Side-chain changes in a nanobody directed at an Acidobacteriota cytoplasmic protein

The target, a cytoplasmic protein from an Acidobacteriota bacterium or one domain of it, has the sequence: MAADPVEVDPKHYVVEFENDRVRVLRVKFGPHEKSVMHAHPEGISVSLTGRDMKFTLPNGRMRHLLGRAGDVVWYEAHEHLAENLSAQPYESIHIELKK

The starting nanobody has the sequence: QVQLQESGGGLVQAGGSLRLSCAASGNTSRIYRMGWYRQAPGKERELVASITRNGILAYADSVKGRFTISRDNAKNTVYLQMNSLKPEDTAVYYCAASLGGSALFDITEGDPYAYWGQGTQVTVSS

The two are predicted to dock like this:
Amino acid sequence: MAADPVEVDPKHYVVEFENDRVRVLRVKFGPHEKSVMHAHPEGISVSLTGRDMKFTLPNGRMRHLLGRAGDVVWYEAHEHLAENLSAQPYESIHIELKK
Amino acid sequence: QVQLQESGGGLVQAGGSLRLSCAASGNTSRIYRMGWYRQAPGKERELVASITRNGILAYADSVKGRFTISRDNAKNTVYLQMNSLKPEDTAVYYCAASLGGSALFDITEGDPYAYWGQGTQVTVSS
């Protein structure tokens, strides 16, 4: 059973709204903050700030993701731990698709 | 439909630099993401760096700060500037392109929307 970010990491993942088709999360990380390991279904992320993040995947692989405010990213279903590597806060809107 | 041609590999001393190029040809207008993967003998192919059409970047943690990916959309070409090379960077480097789907993680070997180049050898001597 995959860990729901809103349940396991409510500091960083807060529901903006939810209906039968989507759940929209407001995602906020302070400088250098880490999430716990959690999972998302497929969806879209819209960065509100610049992004300097590290994702750690269940198999231990790490990815450094860089982007700008306004970037729109499609994500397939995944599990990760996210870490803000920046001295600046990170904020995004993440839209989870429902079947 | 899409062909990818790598160039720029070779033999280099530790601490040196190389610049890899990958030119895409064919039906290139729908390419969303291009990037570099590498495979050393006995190891799995791993992401090195990728860049989307709109400039979103991803780097393997092991190369961040040493390697820089860039893209020339007019030439349908992606570059990998590799600085401060180490013997552990020795591998065959593959260019990859994806037409759709994920912007984020690995382009998987079975992805029907992905294209791969033939590979170019990079050898870093100690």
């Amino acid at each position: 059973m995959a860990a729901d970010p809103v349940e396991v990491d409510p500091k960083h993942y807060v529901v903006e709204f939810e209906n039968d088709r989507v759940r929209v999360l407001r995602v906020k990380f302070g400088p250098h903050e880490k999430s716990v390991m959690h999972a998302h279904p497929e969806g879209i992320s819209v960065s509100l700030t610049g992004r300097d993040m590290k994702f750690t995947l269940p198999n231990g692989r790490m990815r450094h993701l860089l982007g700008r405010a306004g970037d729109v990213v499609w994500y397939e279903a995944h599990e990760h731990l996210a870490e803000n590597l920046s001295a600046q806060p990170y904020e995004s809107i993440h839209i989870e698709l429902k079947k | 439909q899409v062909q990818l041609q790598e160039s720029g590999g070779g033999l280099v001393q530790a601490g040196g630099s190389l610049r890899l190029s990958c030119a895409a040809s064919g039906n290139t207008s729908r390419i969303y993401r291009m990037g570099w993967y590498r495979q050393a003998p006995g190891k799995e192919r791993e992401l090195v760096a990728s860049i989307t059409r709109n400039g979103i970047l991803a780097y393997a943690d092991s190369v961040k700060g040493r390697f820089t990916i860039s893209r020339d959309n007019a030439k349908n070409t992606v570059y990998l500037q590799m600085n401060s090379l180490k013997p552990e960077d020795t591998a065959v480097y593959y260019c990859a392109a994806s037409l759709g789907g994920s912007a984020l993680f690995d382009i998987t070997e079975g992805d029907p929307y992905a294209y791969w180049g033939q590979g170019t050898q990079v050898t870093v001597s100690s």

Residues are numbered sequentially along each chain, not by an antibody scheme. The site consists mainly of target strands, running through Arg61 to Leu66 and Asp71 to Tyr75, with Phe55, Leu57, His78 and loop residues Arg68 and Glu76 alongside. All structures and outcomes here are computed predictions, not laboratory measurements. Each candidate is built on and compared with the template, the best design so far.

Under G55W and D106K, the interface is predicted to weaken. Binder Gly55 in CDR2 has no steady contact, whereas Asp106 in CDR3 forms salt bridges with target Arg61 and Arg63. The candidate has no reliable pose, but lysine would plausibly be repelled by those arginines.

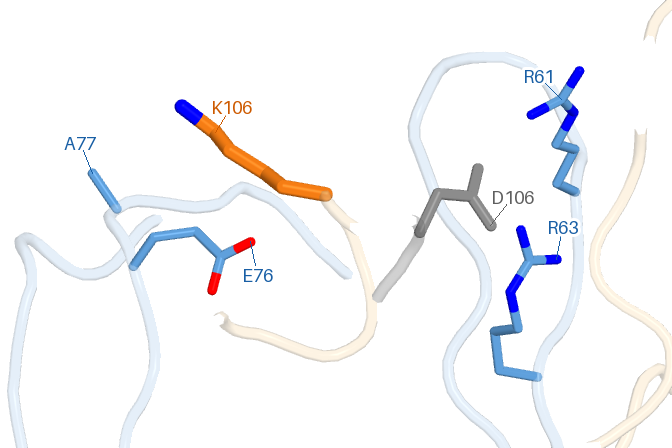
D106K near target Arg61 and Arg63, overlaid on the template's pose, with the old side chain gray, the new one orange and target residues blue. Dashes in these pictures mark polar contacts in a single prediction; the text goes by what most predictions agree on, which may be fewer bonds.

With L104M, F105L and D106N in CDR3, predicted recognition is poorer. In the template, Leu104 lies against target Phe55, Leu65 and Tyr75, and Phe105 against target Phe55, Leu57 and His78. The new pose is uncertain; reshaping this hydrophobic pair and neutralizing Asp106 could each contribute.

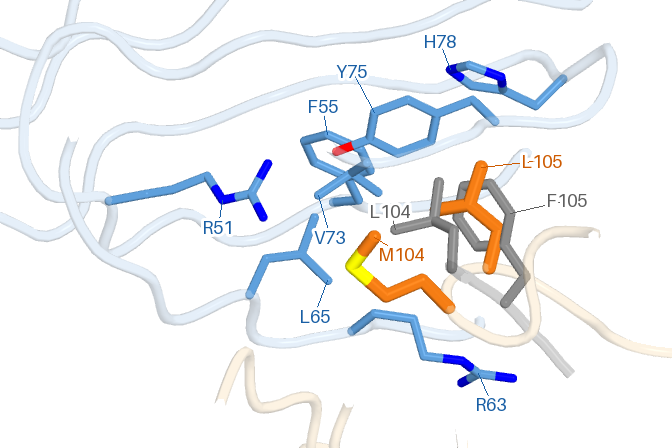
L104M and L104's neighbour change F105L, with target Phe55, Leu65, Tyr75 and His78.

The candidate carrying N54D and L57V is expected to fall far behind the template. Binder Asn54 hydrogen-bonds to target Arg68 through a backbone contact, while binder Leu57 pairs backbones with target Leu66 and rests against it. With no dependable new pose, the contacts do not explain the loss.

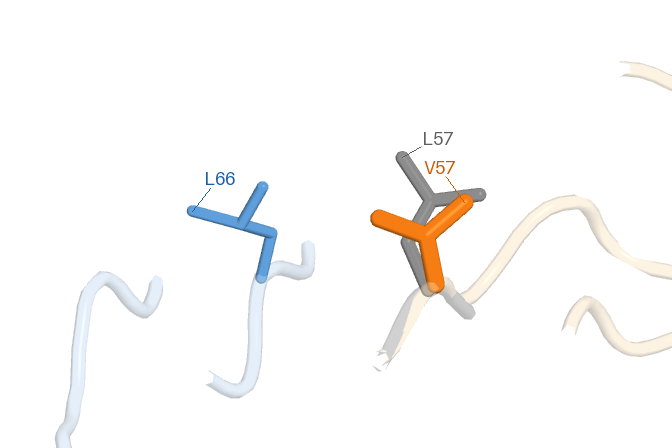
L57V beside target Leu66, overlaid on the template's pose.

Modelling indicates that L57F with D106E weakens the interface, and the placement is uncertain. Glutamate keeps the charge facing target Arg61 and Arg63 but reaches farther, and phenylalanine adds bulk beside target Leu66. Either might disturb the fit.

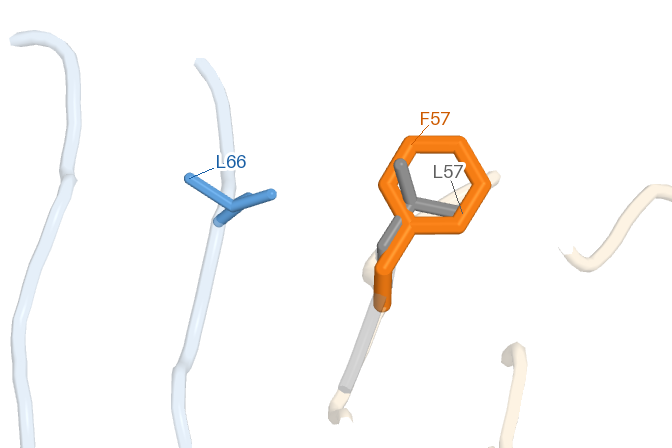
L57F beside target Leu66.

With Y32H and Y59F, predicted affinity decreases. Binder Tyr32 in CDR1 only grazes target Val72, while Tyr59 in CDR2 pairs backbones with target His64 and leans on Leu66. No convincing pose emerges, and these contacts, none evidently needing a hydroxyl, leave the decline unexplained.

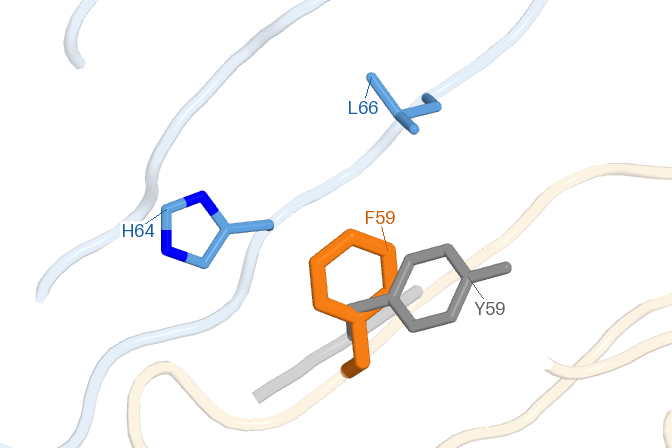
Y59F with target His64 and Leu66.

With L57D, Y59K and D106G, engagement is predicted to fade. Two binder side chains that cover target Leu66 become charged, and the partner of target Arg61 and Arg63 disappears. Both effects are plausibly costly, although the new contacts cannot be assigned.

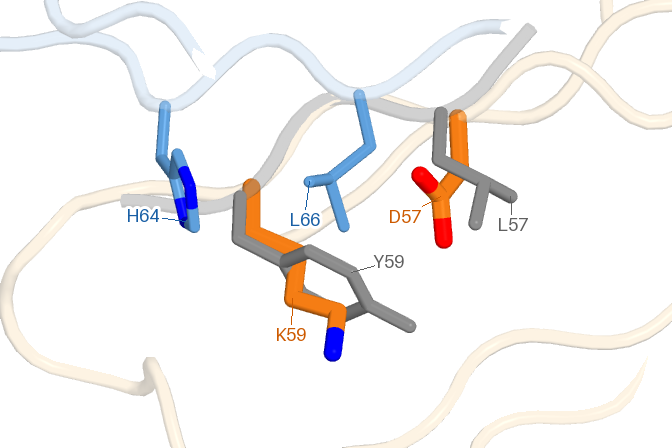
L57D and Y59K with target His64 and Leu66.

Under A58V, Y59L and A103I, the modelled interface becomes much stronger. The two binder alanines hardly reach the target, whereas Val58 meets target Arg63 and Ile103 sits against target Leu65, Val73 and Tyr75. Leu59 keeps the backbone bond to target His64 but gives up the Leu66 contact, and binder Glu44 loses its salt bridge to target Arg61. Better filling of the interface probably outweighs these losses, though no single change can take the credit. This candidate becomes the template.

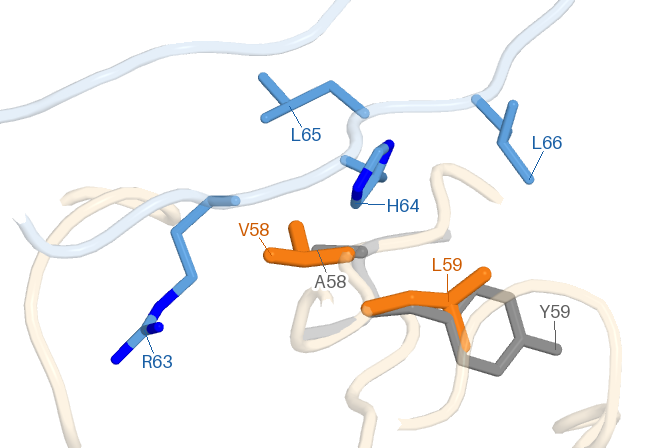
Y59L and A58V with target Arg63, His64, Leu65 and Leu66.

With N54F, L59V and L104F, predicted recognition is much poorer, and no pose is trustworthy. Binder Leu104 already nestles among target Phe55, Leu65, Tyr75 and His78, where a ring may not fit. The changes at the binder's contacts with target Arg68 and His64 could also matter.

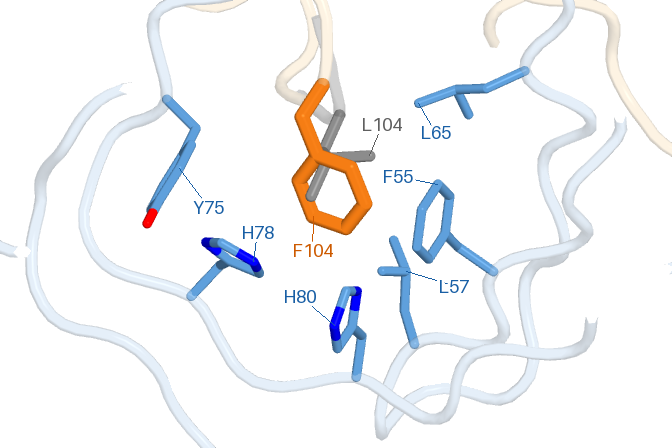
L104F among target Phe55, Leu65, Tyr75 and His78.

The combination N54D, G101D and S102R is expected to trail the template by a wide margin. Binder Gly101 and Ser102 both lie near target Glu76, which might repel aspartate, while arginine needs far more room than serine. The pose is too uncertain to check either idea, or the effect of Asp54 near target Arg68.

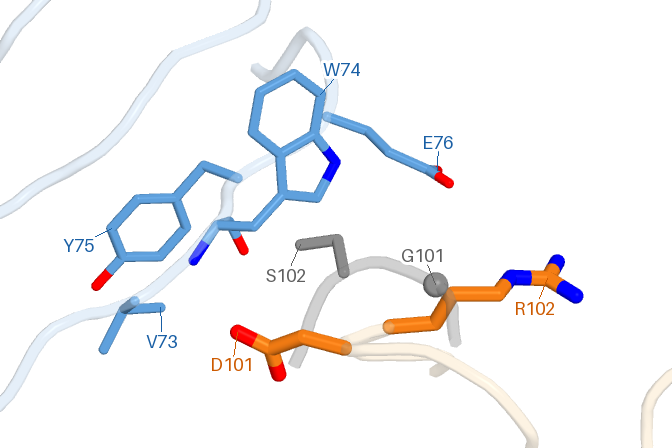
S102R and G101D near target Trp74 and Glu76, overlaid on the template's pose.

Modelling suggests that V58T with D106W greatly weakens the interface. Both original binder residues contact target Arg63. Threonine makes one contact more polar, and tryptophan cannot form the other's salt bridges, which are likely explanations in the absence of a reliable pose.

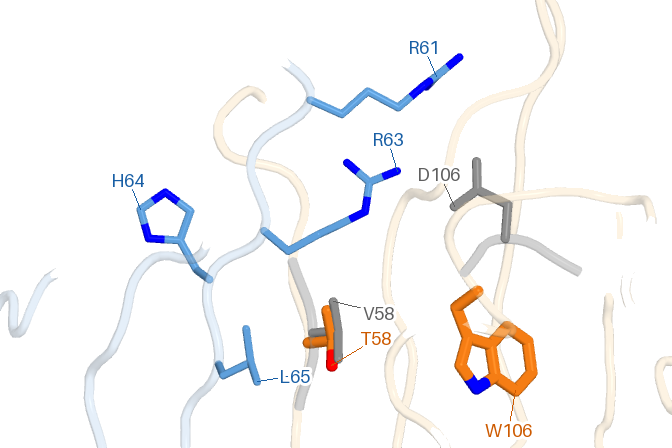
V58T and D106W with target Arg61 and Arg63.

With Y32G, S102I and F105Y, predicted affinity drops sharply. Ile102 trades serine's contact with target Glu76 for Val73, Tyr75 and a backbone bond to Trp74. Tyr105 shifts from target Glu76 to Leu57 and His78, and bonds to the Glu79 backbone. Gly32 makes no steady contact, and binder Ile103 leaves target Leu65. The new contacts do not account for the drop, although they may reflect a less suitable CDR3 arrangement.

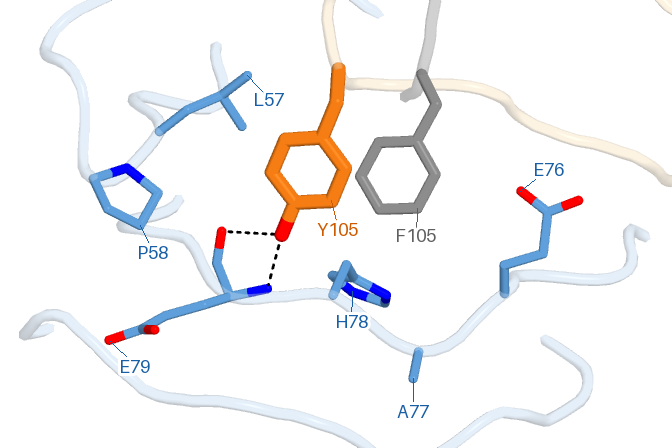
F105Y with target Leu57, Glu76, His78 and Glu79.

With L57I and G101Q, engagement is predicted to intensify greatly. Binder Ile57 retains leucine's backbone pairing and side-chain contact with target Leu66. Gln101 lies against target Trp74, where glycine only brushed Glu76. Binder Ser102 now hydrogen-bonds to Glu76, while Ile103 loses target Leu65. Covering the tryptophan may help, as may isoleucine's preference for strand conformations. Both changes enter the template.

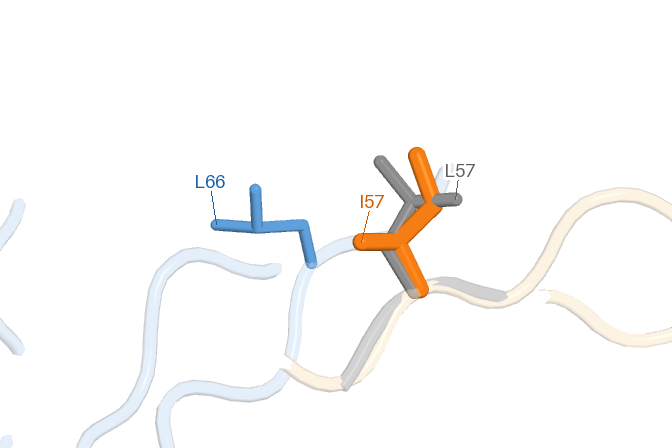
L57I beside target Leu66.

Under N54H and I56V, the predicted interface becomes stronger. Binder Val56 keeps isoleucine's contacts with target Asp71 and Val73, while His54 loses the bond to target Arg68 and only skims Arg68 and Asp71. The contacts do not explain the gain, but they suggest that this bond is dispensable. Both changes are carried forward.

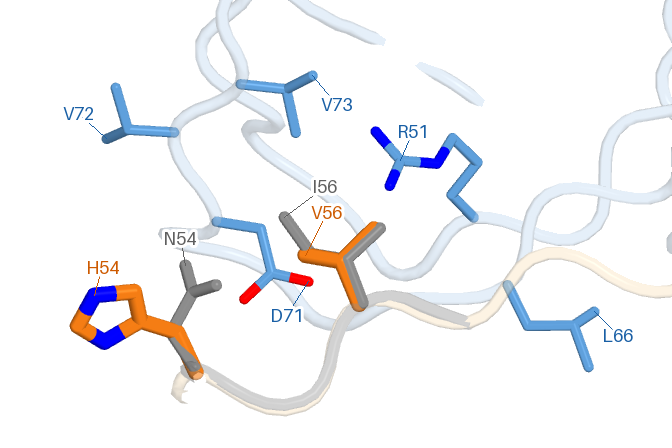
I56V and N54H with target Asp71 and Val73.

With L59F and S102Y, predicted recognition is far poorer, and the binder cannot be placed with confidence. Tyrosine replaces the small serine that hydrogen-bonds to target Glu76, and a ring returns beside target His64. Crowding at either position is possible.

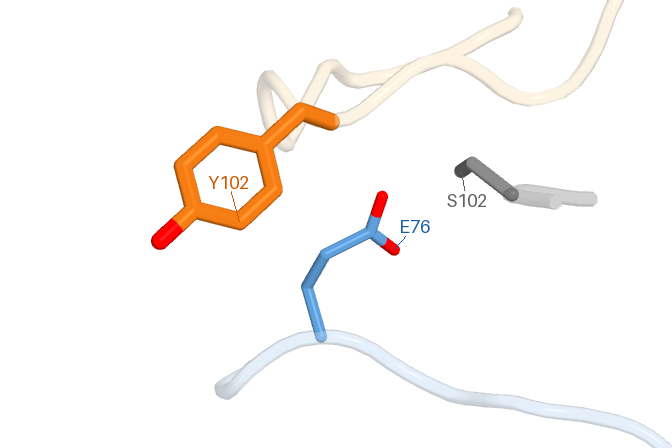
S102Y near target Glu76, overlaid on the template's pose.

The candidate with Y32L and H54Q is expected to come out behind the template. Binder Leu32 loses tyrosine's faint contact with target Val72, and Gln54 restores a backbone hydrogen bond to target Arg68. Regaining that bond is evidently not enough, and the cause of the decline is unclear.

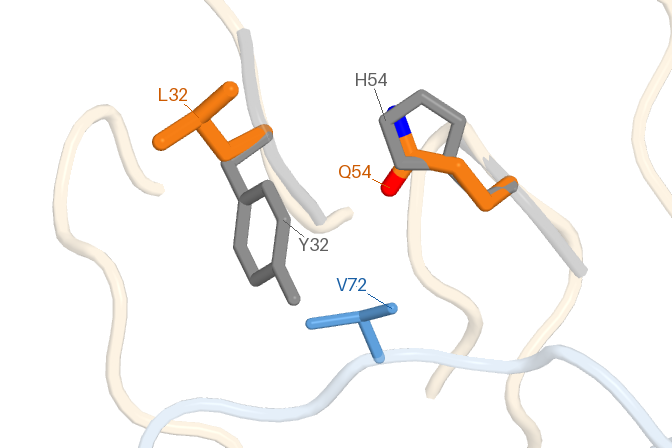
H54Q and Y32L with target Val72.

Modelling indicates that G55M with D106L weakens the interface substantially. Binder Met55 brushes target Arg68 instead of Leu66. Leu106 loses both salt bridges and scarcely reaches target Arg63, while binder Leu104 shifts from target Leu57 to Leu65. The lost charge pairing is the likeliest cause, though replacing glycine may also strain CDR2.

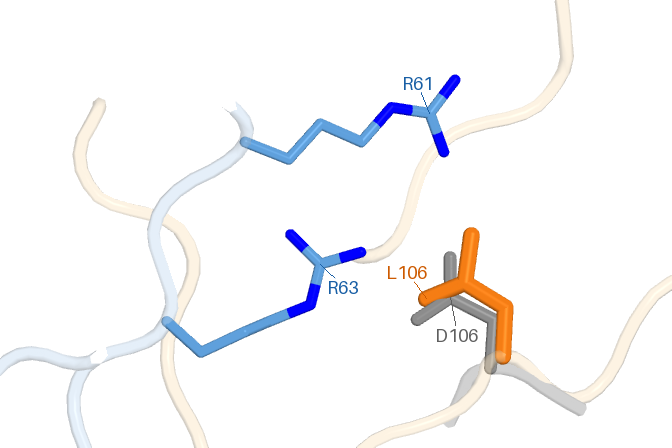
D106L with target Arg61 and Arg63.

With I57L and L59Y, both returns to starting residues, predicted affinity decreases greatly. The backbone bonds persist, binder Tyr59 and Lys64 gain contact with target Leu66, and binder Glu44 regains its salt bridge to target Arg61. These additions do not explain the result, but it implies that Ile57, Leu59 or both matter to the template.

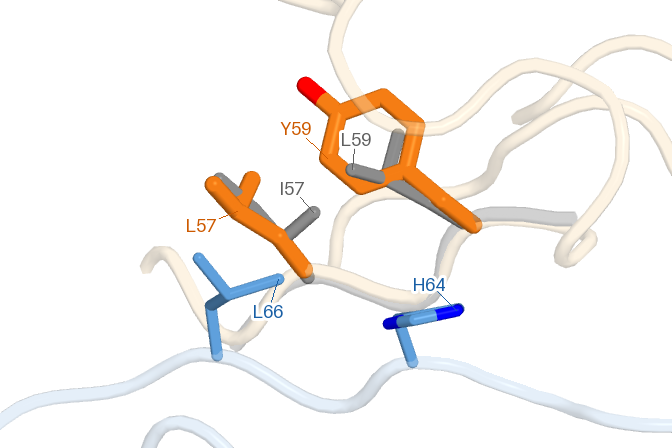
L59Y and I57L with target His64 and Leu66.

With H54N, V58D and L59Y, engagement is predicted to fade markedly, leaving no dependable pose. Two changes restore starting residues, and aspartate replaces the valine resting on target Arg63. Despite its complementary charge, aspartate may suit a position that favors nonpolar contact poorly.

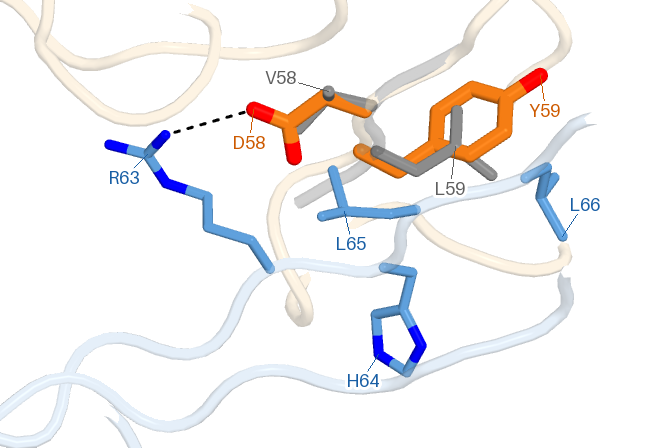
V58D and L59Y with target Arg63, His64 and Leu66.

Under L59Y and D106P, the modelled interface becomes much weaker. Tyr59 keeps the backbone bond to target His64 and adds contact with Leu66, but Pro106 forfeits both salt bridges and only grazes target Arg63. Binder Lys64 also loses its hydrogen bond to target His64, and Leu104 leaves target Tyr75. Either change may contribute.

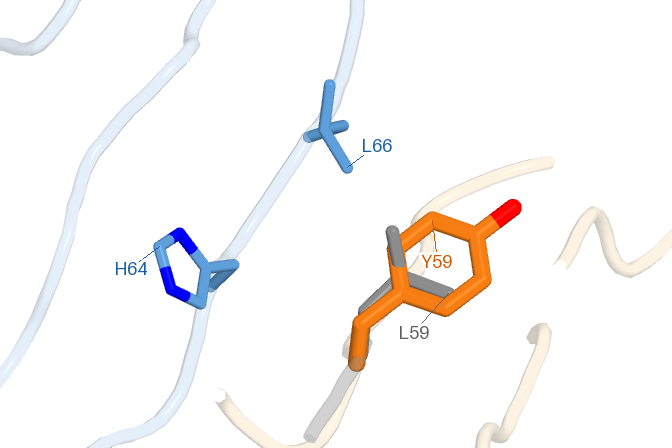
L59Y with target His64 and Leu66.

The best design overall carries N54H, I56V, L57I, A58V, Y59L, G101Q and A103I. Its interface is confidently modelled, and it is predicted to be far better than the starting nanobody. Its sequence is: QVQLQESGGGLVQAGGSLRLSCAASGNTSRIYRMGWYRQAPGKERELVASITRHGVIVLADSVKGRFTISRDNAKNTVYLQMNSLKPEDTAVYYCAASLGQSILFDITEGDPYAYWGQGTQVTVSS

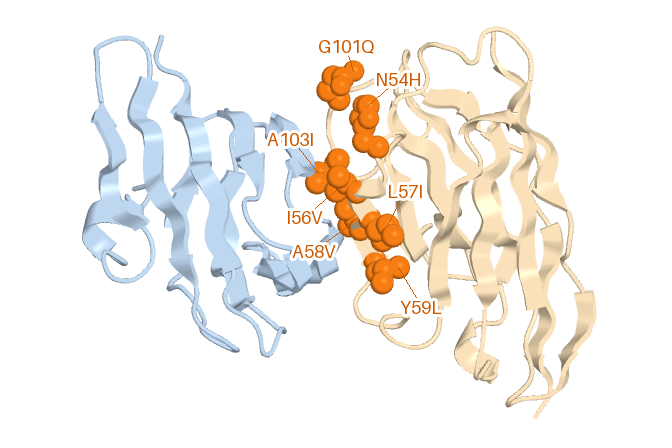
The final complex, with the target pale blue, the binder pale orange and side chains that differ from the start as orange spheres.

The predictions favor a binder whose CDR2 pairs backbones with target His64 and Leu66 and carries compact aliphatic side chains: Val56 against target Asp71 and Val73, Ile57 against Leu66, Val58 against Arg63, and Leu59 beside His64. In CDR3 they favor Gln101 over target Trp74, a small hydrogen-bonding Ser102 at Glu76, hydrophobic Ile103, Leu104 and Phe105 across the patch of Phe55, Val73, Tyr75 and His78, and Asp106 facing Arg61 and Arg63. Binder framework residues Leu47, Asp61 and Lys64 add support at target Asp52 and Met62 to His64.

The predictions disfavor replacing Asp106, even with glutamate, enlarging Ser102, adding charge at binder positions 57 to 59, and returning an aromatic ring to position 59. Because every candidate combines changes, these preferences are inferences, and extra contacts alone do not ensure a better predicted interface.